The target is a PadR family transcriptional regulator from Ignisphaera. The binder, a helical miniprotein of 70 residues, sits on a site made of helices, neighbouring loops and a strand.

Target sequence: MVWPLRREFELNTVLGILYALSKGPAHGYEIMKRVREEFGFPKSPGVLYPALRKLLSVGYIEVAEEIRRGGRHLRVYRITDAGVKVLSEHMNRVEELKRVARGFKIFDEVGGNRLKEAIFRVVEILPSARREDIEELRSAINSFVEFLESFRKKMLSRSE

Starting binder sequence: MTLDEFQDLLDEIAELNDHFPELGLELFRYYRSEYGEEFIEAMEEYVASGDAGENPEMVELLRKLREASR

A model of the two together, with the target as the first chain:
Amino acid sequence: MVWPLRREFELNTVLGILYALSKGPAHGYEIMKRVREEFGFPKSPGVLYPALRKLLSVGYIEVAEEIRRGGRHLRVYRITDAGVKVLSEHMNRVEELKRVARGFKIFDEVGGNRLKEAIFRVVEILPSARREDIEELRSAINSFVEFLESFRKKMLSRSE
Amino acid sequence: MTLDEFQDLLDEIAELNDHFPELGLELFRYYRSEYGEEFIEAMEEYVASGDAGENPEMVELLRKLREASR
């Protein structure tokens, strides 16, 4: 089976890798750590490692060194001049990705992860819910959405 | 899939597993799903090859990953 690629998600991962390697050569696991720490994505190595191969194939990164350790080959990657050029042309996008990542970190801190978990637990039991319970949930969701929209408008009116 | 191609995937899995075992397992499952029978056949040929005799740690890693992914 072929995992469907979204062009936008692929671009963000590619830029994340190039940005991580602009800080210096690194192993694949170090790249993944750097990208996740800076941008909060990708969550899956199945997104990162295919992107590394694509960047190698187009010459935006290269293998700087292969190190033999414990009966295996560890590859150190580095960004090429072509990769640096592509990165420089997309720095506005990189800065946007960093800003969004910061926003998600704040959201998680104030309870966003707990909210997600609570929603997931409700979804699991909805097939057993009565009509009255579903209507109550609808009302609560509408009120929460109204709160979020009001919060956003308030923040935007402060110009910060 | 050639044994060299499988070796590259295995090296990535092993490297990730050394630092983040859960992500190493996830990468193993991803490649198994992505390549299907080609991955399974290459893995079995790898275990039977002379390379496996030179890399007992990799054979053991594969055994653990297969068990964890059942």

The site offers aromatic rings (His27, Tyr29, Tyr49), a patch of small residues (Ser44, Pro45, Gly46, Pro50) and positive charges (Arg53, Arg72, Arg75). All structures and changes in binding described here are computed rather than measured. Each variant is compared with the baseline, the best design so far.

Could replacing binder Glu15 with Lys and Leu23 with Phe weaken the interaction? Yes, it is predicted to. Glu15, in the first helix, hydrogen-bonds to target His27 and lies against Tyr29 and Leu74, while Leu23, in the second, rests on target Pro45. The reversed charge or bulkier ring may fit poorly, but the variant cannot be placed reliably.

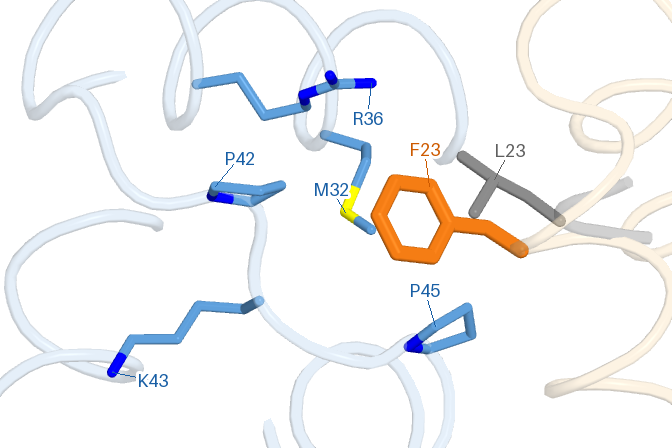
Binder Leu23 to Phe near target Met32, Arg36 and Pro45, with the old side chain gray, the new one orange and target residues blue. The close-ups each come from a single predicted structure, whose polar contacts are dashed; the text follows the consensus of the predictions, so the two can differ.

Tighter or looser binding after Leu9 to Ala and Glu12 to Arg? Looser, by prediction. Leu9 only grazes target Arg53, whereas Glu12 forms a salt bridge with it and leans on target Tyr49. The new contacts are uncertain, but Arg12 would plausibly turn attraction into repulsion.

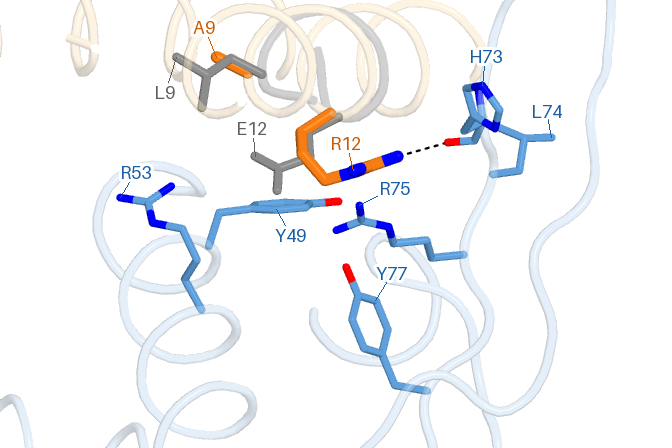
Glu12 to Arg and Leu9 to Ala near target Tyr49, Arg53 and Arg75.

Should His19 to Tyr with Leu27 to Ile be avoided? Yes, predicted binding drops. His19 sits against target Tyr29, and Leu27 against target Pro45 and Tyr49. Tyrosine is larger than histidine, and isoleucine branches closer to the backbone than leucine, so either could disturb the fit. No dependable structure shows which.

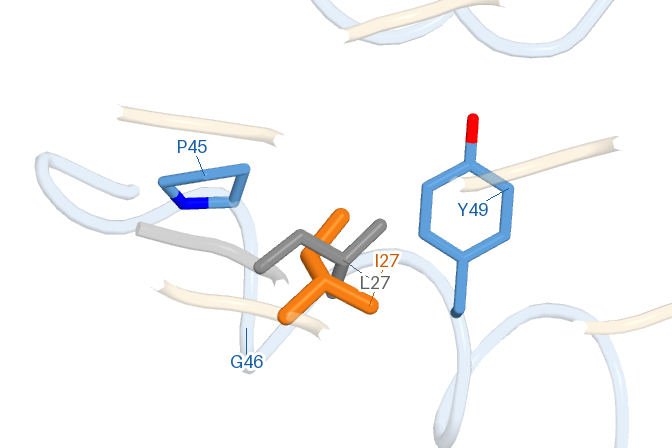
Leu27 to Ile beside target Pro45, Gly46 and Tyr49.

Is the variant with Ala14 to Val and Tyr31 to Trp a poorer binder than the baseline? Yes, it is modelled as poorer. Ala14 nestles against target Arg72, and Tyr31 hydrogen-bonds to target Arg53. Both replacements add bulk and tryptophan lacks the hydroxyl, which may matter, though the new arrangement is unresolved.

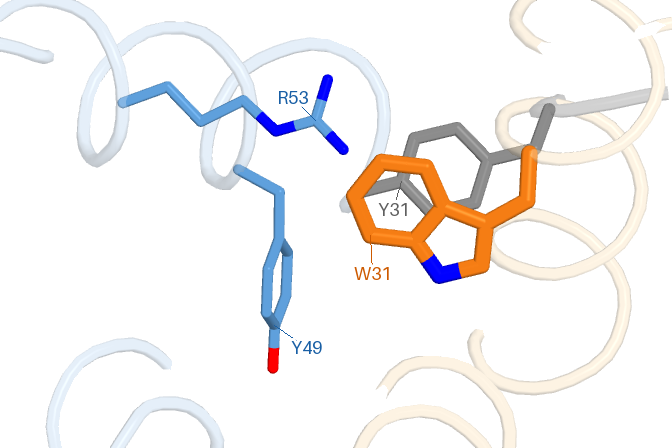
Tyr31 to Trp beside target Tyr49 and Arg53.

Could Glu26 to Ala with Glu57 to Ser weaken the interaction? Yes, weaker binding is expected. Glu26 hydrogen-bonds to target Ser44 and touches Pro45, while Glu57, in the fifth helix, hardly reaches target Gly70. Losing packing or negative charge near this positive site could be the cause, but the variant's position is uncertain.

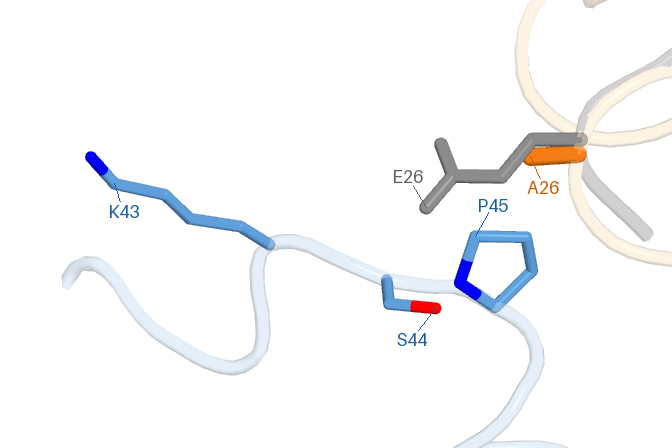
Glu26 to Ala, overlaid on the baseline's pose, with target Lys43, Ser44 and Pro45.

Tighter or looser binding after Asp11 to Asn and Glu57 to Lys? Neither, really: the prediction is about the same, and the starting design remains the baseline. Asp11 lies against target Arg72, and Glu57 is peripheral. With no trustworthy placement, the contacts do not explain why this loss of negative charge is tolerated.

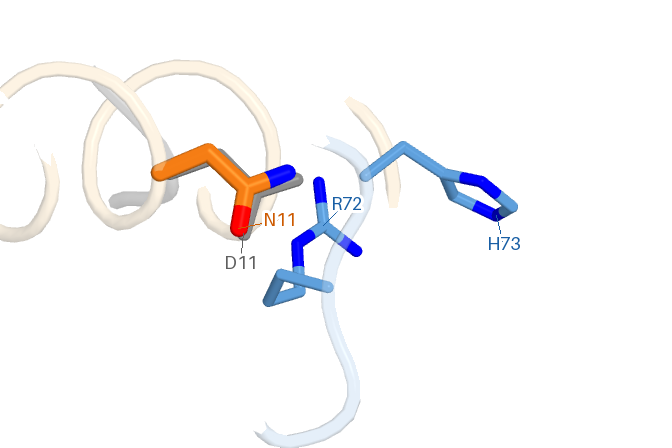
Asp11 to Asn beside target Arg72 and His73.

Should Glu15 to Asp with Phe20 to Glu be avoided? No, it greatly boosts predicted binding, and both replacements enter the baseline. The shorter Asp15 keeps the hydrogen bond to target His27 and the contact with Leu74, and now hydrogen-bonds to the backbone of target Tyr29. In the binder's loop, Phe20 only brushes Tyr29, whereas Glu20 presses against it and forms a hydrogen bond. Both carboxylates appear to find well-placed donors, though their shares of the gain cannot be separated.

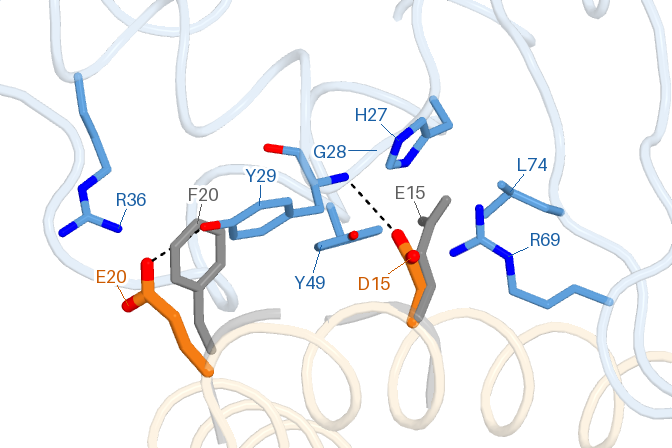
Glu15 to Asp and Phe20 to Glu near target His27, Gly28, Tyr29 and Leu74.

Is the variant with Asp15 to Arg and Leu16 to Ile a poorer binder than the baseline? Yes, far poorer by prediction. A long, positive arginine is unlikely to reproduce Asp15's hydrogen bonds, and isoleucine may upset Leu16's fit against target Tyr29, Pro45 and Tyr49. Both are inferences, since no reliable complex emerges.

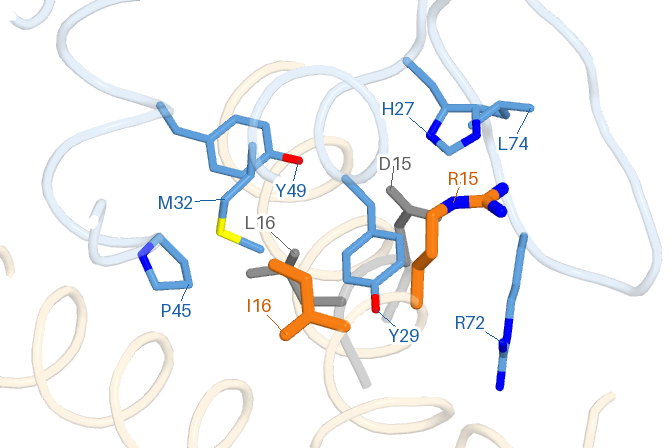
Asp15 to Arg and Leu16 to Ile near target His27, Tyr29, Pro45 and Tyr49.

Could Ala14 to Tyr with Glu20 to Ile weaken the interaction? Yes, the computed loss is large. Isoleucine cannot make Glu20's hydrogen bond to target Tyr29, and a ring at position 14 may crowd target Arg72. Where the new side chains settle is unclear.

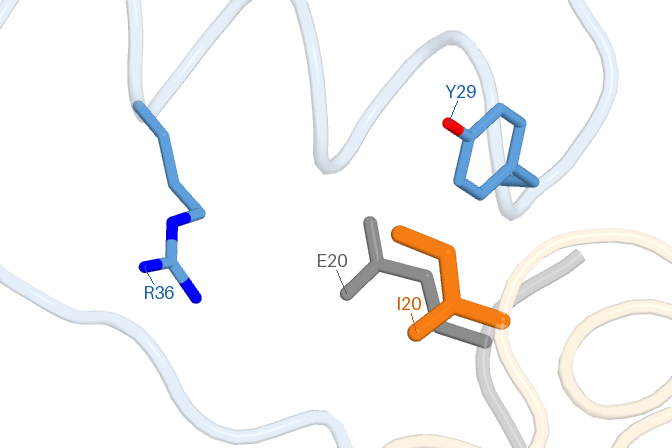
Glu20 to Ile beside target Tyr29 and Arg36.

Tighter or looser binding after Glu26 to Lys and Met58 to Ile? Neither is predicted, so the baseline stays. Lys26 loses the hydrogen bond to target Ser44 but still touches Pro45, and Ile58 meets target Arg72 as methionine does. This suggests that neither that bond nor a negative charge at position 26 is essential.

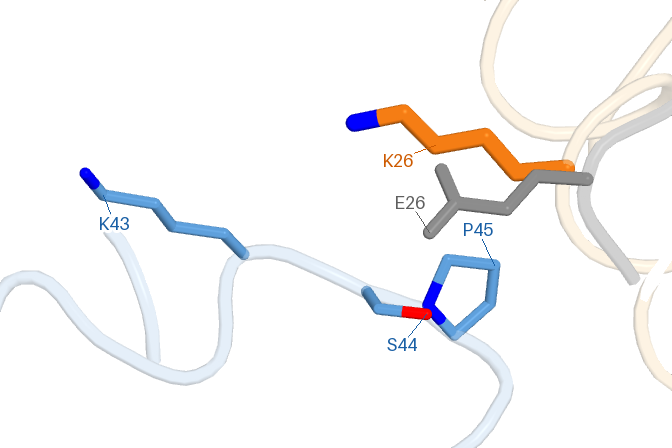
Glu26 to Lys beside target Lys43, Ser44 and Pro45.

Should His19 to Gly with Tyr30 to Phe be avoided? No, modelled binding improves, and both replacements are carried forward. Gly19 gives up most of the contact with target Tyr29, while Phe30 still covers target Gly46 and Pro50, a nonpolar patch that seems to need no hydroxyl. Elsewhere, binder Asp15 gains packing against target His27 and a hydrogen bond to the backbone of Gly28. Binder Leu23 reaches target Tyr29, and binder Tyr31 loses its packing against target Arg53 but keeps the hydrogen bond. The interface may be settling more closely, through either replacement or both.

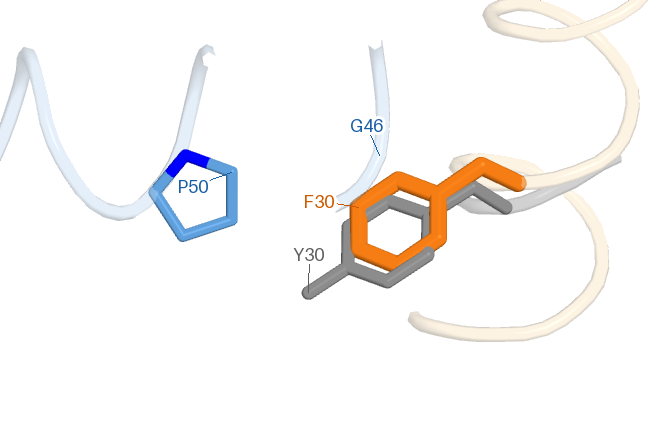
Tyr30 to Phe beside target Gly46 and Pro50.

Is the variant with Ala14 to Gly and Glu26 to Ala a poorer binder than the baseline? Yes, it is expected to be much poorer. Gly14 trades packing against target Arg72 for a hydrogen bond from its own backbone. Ala26 still touches target Pro45 but loses Ser44. Since the Lys26 variant tolerates that same loss, suspicion falls on glycine, which tends to destabilize helices, although alanine's shortness may contribute.

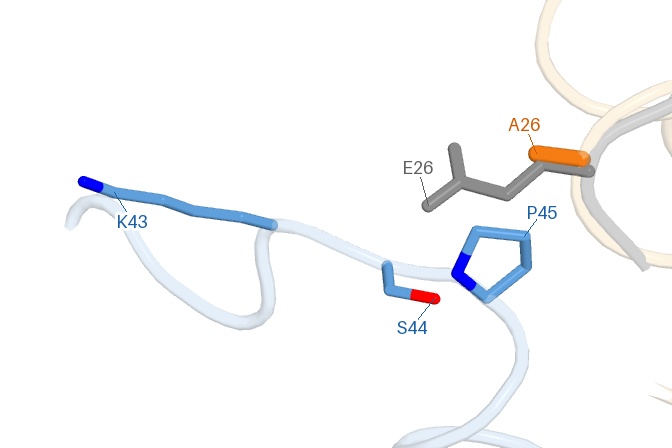
Glu26 to Ala beside target Lys43, Ser44 and Pro45.

Could Asp15 to Ser with Tyr31 to Phe weaken the interaction? Yes, predicted binding falls sharply. Ser15 only skims target His27, Tyr29 and Leu74, making none of aspartate's hydrogen bonds. Phe31 loses the bond to target Arg53 and rests on Tyr49 instead. Binder Glu12 also swaps its salt bridge with Arg53 for a hydrogen bond to target Tyr77, binder Leu16 leaves Tyr49, and binder Glu26 loses its bond to target Ser44. Removing these polar anchors seems to shift the wider interface.

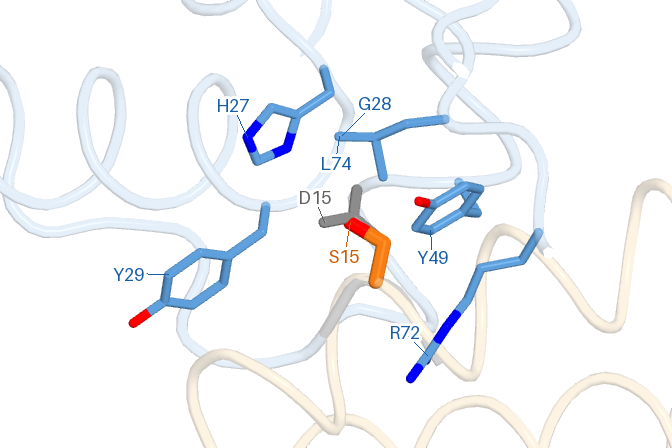
Asp15 to Ser near target His27, Gly28, Tyr29 and Leu74.

Tighter or looser binding after Ala14 to Asp and Leu27 to Ser? Much looser, as computed. Aspartate might pair with target Arg72, but it favors a helix less than alanine does, and small, polar serine probably cannot replace leucine against target Pro45 and Tyr49. The model is too uncertain to confirm either idea.

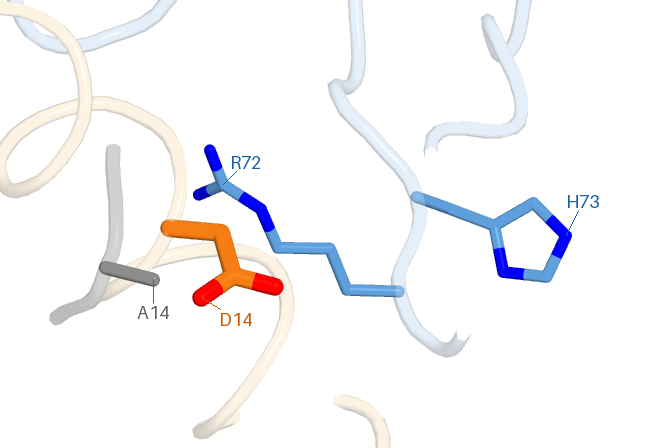
Ala14 to Asp, overlaid on the baseline's pose, with target Arg72 and His73.

Should Glu20 to Asp with Leu27 to Ile be avoided? Yes, expected binding drops steeply, although both replacements are conservative. Asp20 may fall short of target Tyr29, and Ile27, again part of a losing pair, may be poorly shaped for target Pro45 and Tyr49. The variant has no clear binding position.

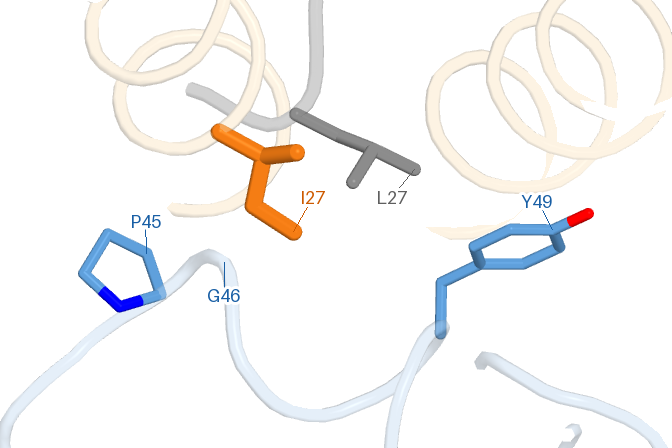
Leu27 to Ile near target Pro45, Gly46 and Tyr49.

Is the variant with Glu12 to Pro and Leu27 to Asp a poorer binder than the baseline? Yes, it is predicted to be far poorer. Proline cannot form the salt bridge with target Arg53 and may kink the first helix, while aspartate would bring a charge to the nonpolar faces of target Pro45 and Tyr49. The resulting contacts cannot be assigned.

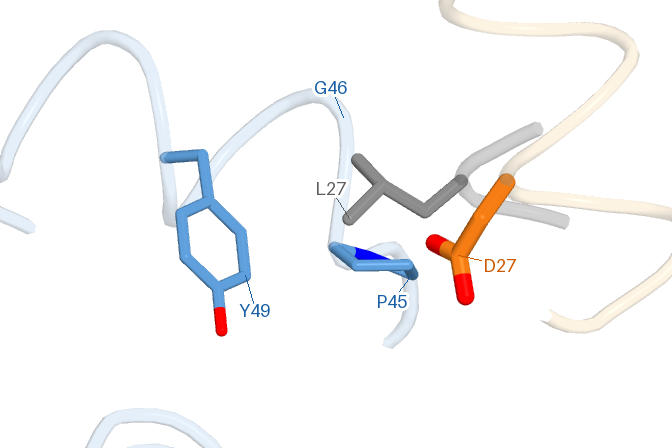
Leu27 to Asp, overlaid on the baseline's pose, with target Pro45, Gly46 and Tyr49.

The best design overall carries Glu15 to Asp, His19 to Gly, Phe20 to Glu and Tyr30 to Phe. It is predicted to bind far better than the start, and its interface is modelled with confidence.

Final binder sequence: MTLDEFQDLLDEIADLNDGEPELGLELFRFYRSEYGEEFIEAMEEYVASGDAGENPEMVELLRKLREASR

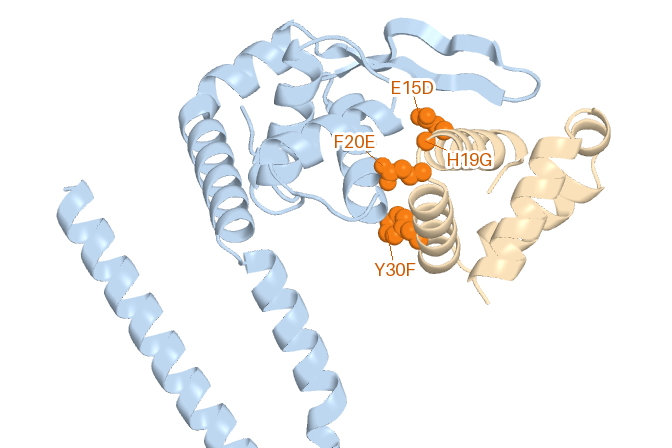
The final complex, with the target pale blue, the binder pale orange and side chains that differ from the start as orange spheres.

The predictions favor a binder with precisely placed acids: Asp15 against target His27 and the backbone of Gly28 and Tyr29, and Glu20 reaching Tyr29. In the best design, binder Asp8, Glu12 and Asp18 pair with target Arg75, Arg53 and Arg72 respectively, and binder Tyr31 hydrogen-bonds to Arg53. Nonpolar side chains complete the fit, with binder Leu16, Leu23 and Leu27 spread across target Tyr29, Met32, Pro45 and Tyr49, and binder Phe30 over target Gly46 and Pro50. Alanine is favored at binder position 14, while position 19 can do without a side chain.

Because replacements come in pairs, single-position lessons remain inferences. Still, the predictions argue against positive charges at binder positions 12 and 15, proline or glycine at the tested positions 12 and 14 respectively, a shorter or nonpolar residue at 20, alanine at 26, and exchanging Leu27 for isoleucine or a polar residue.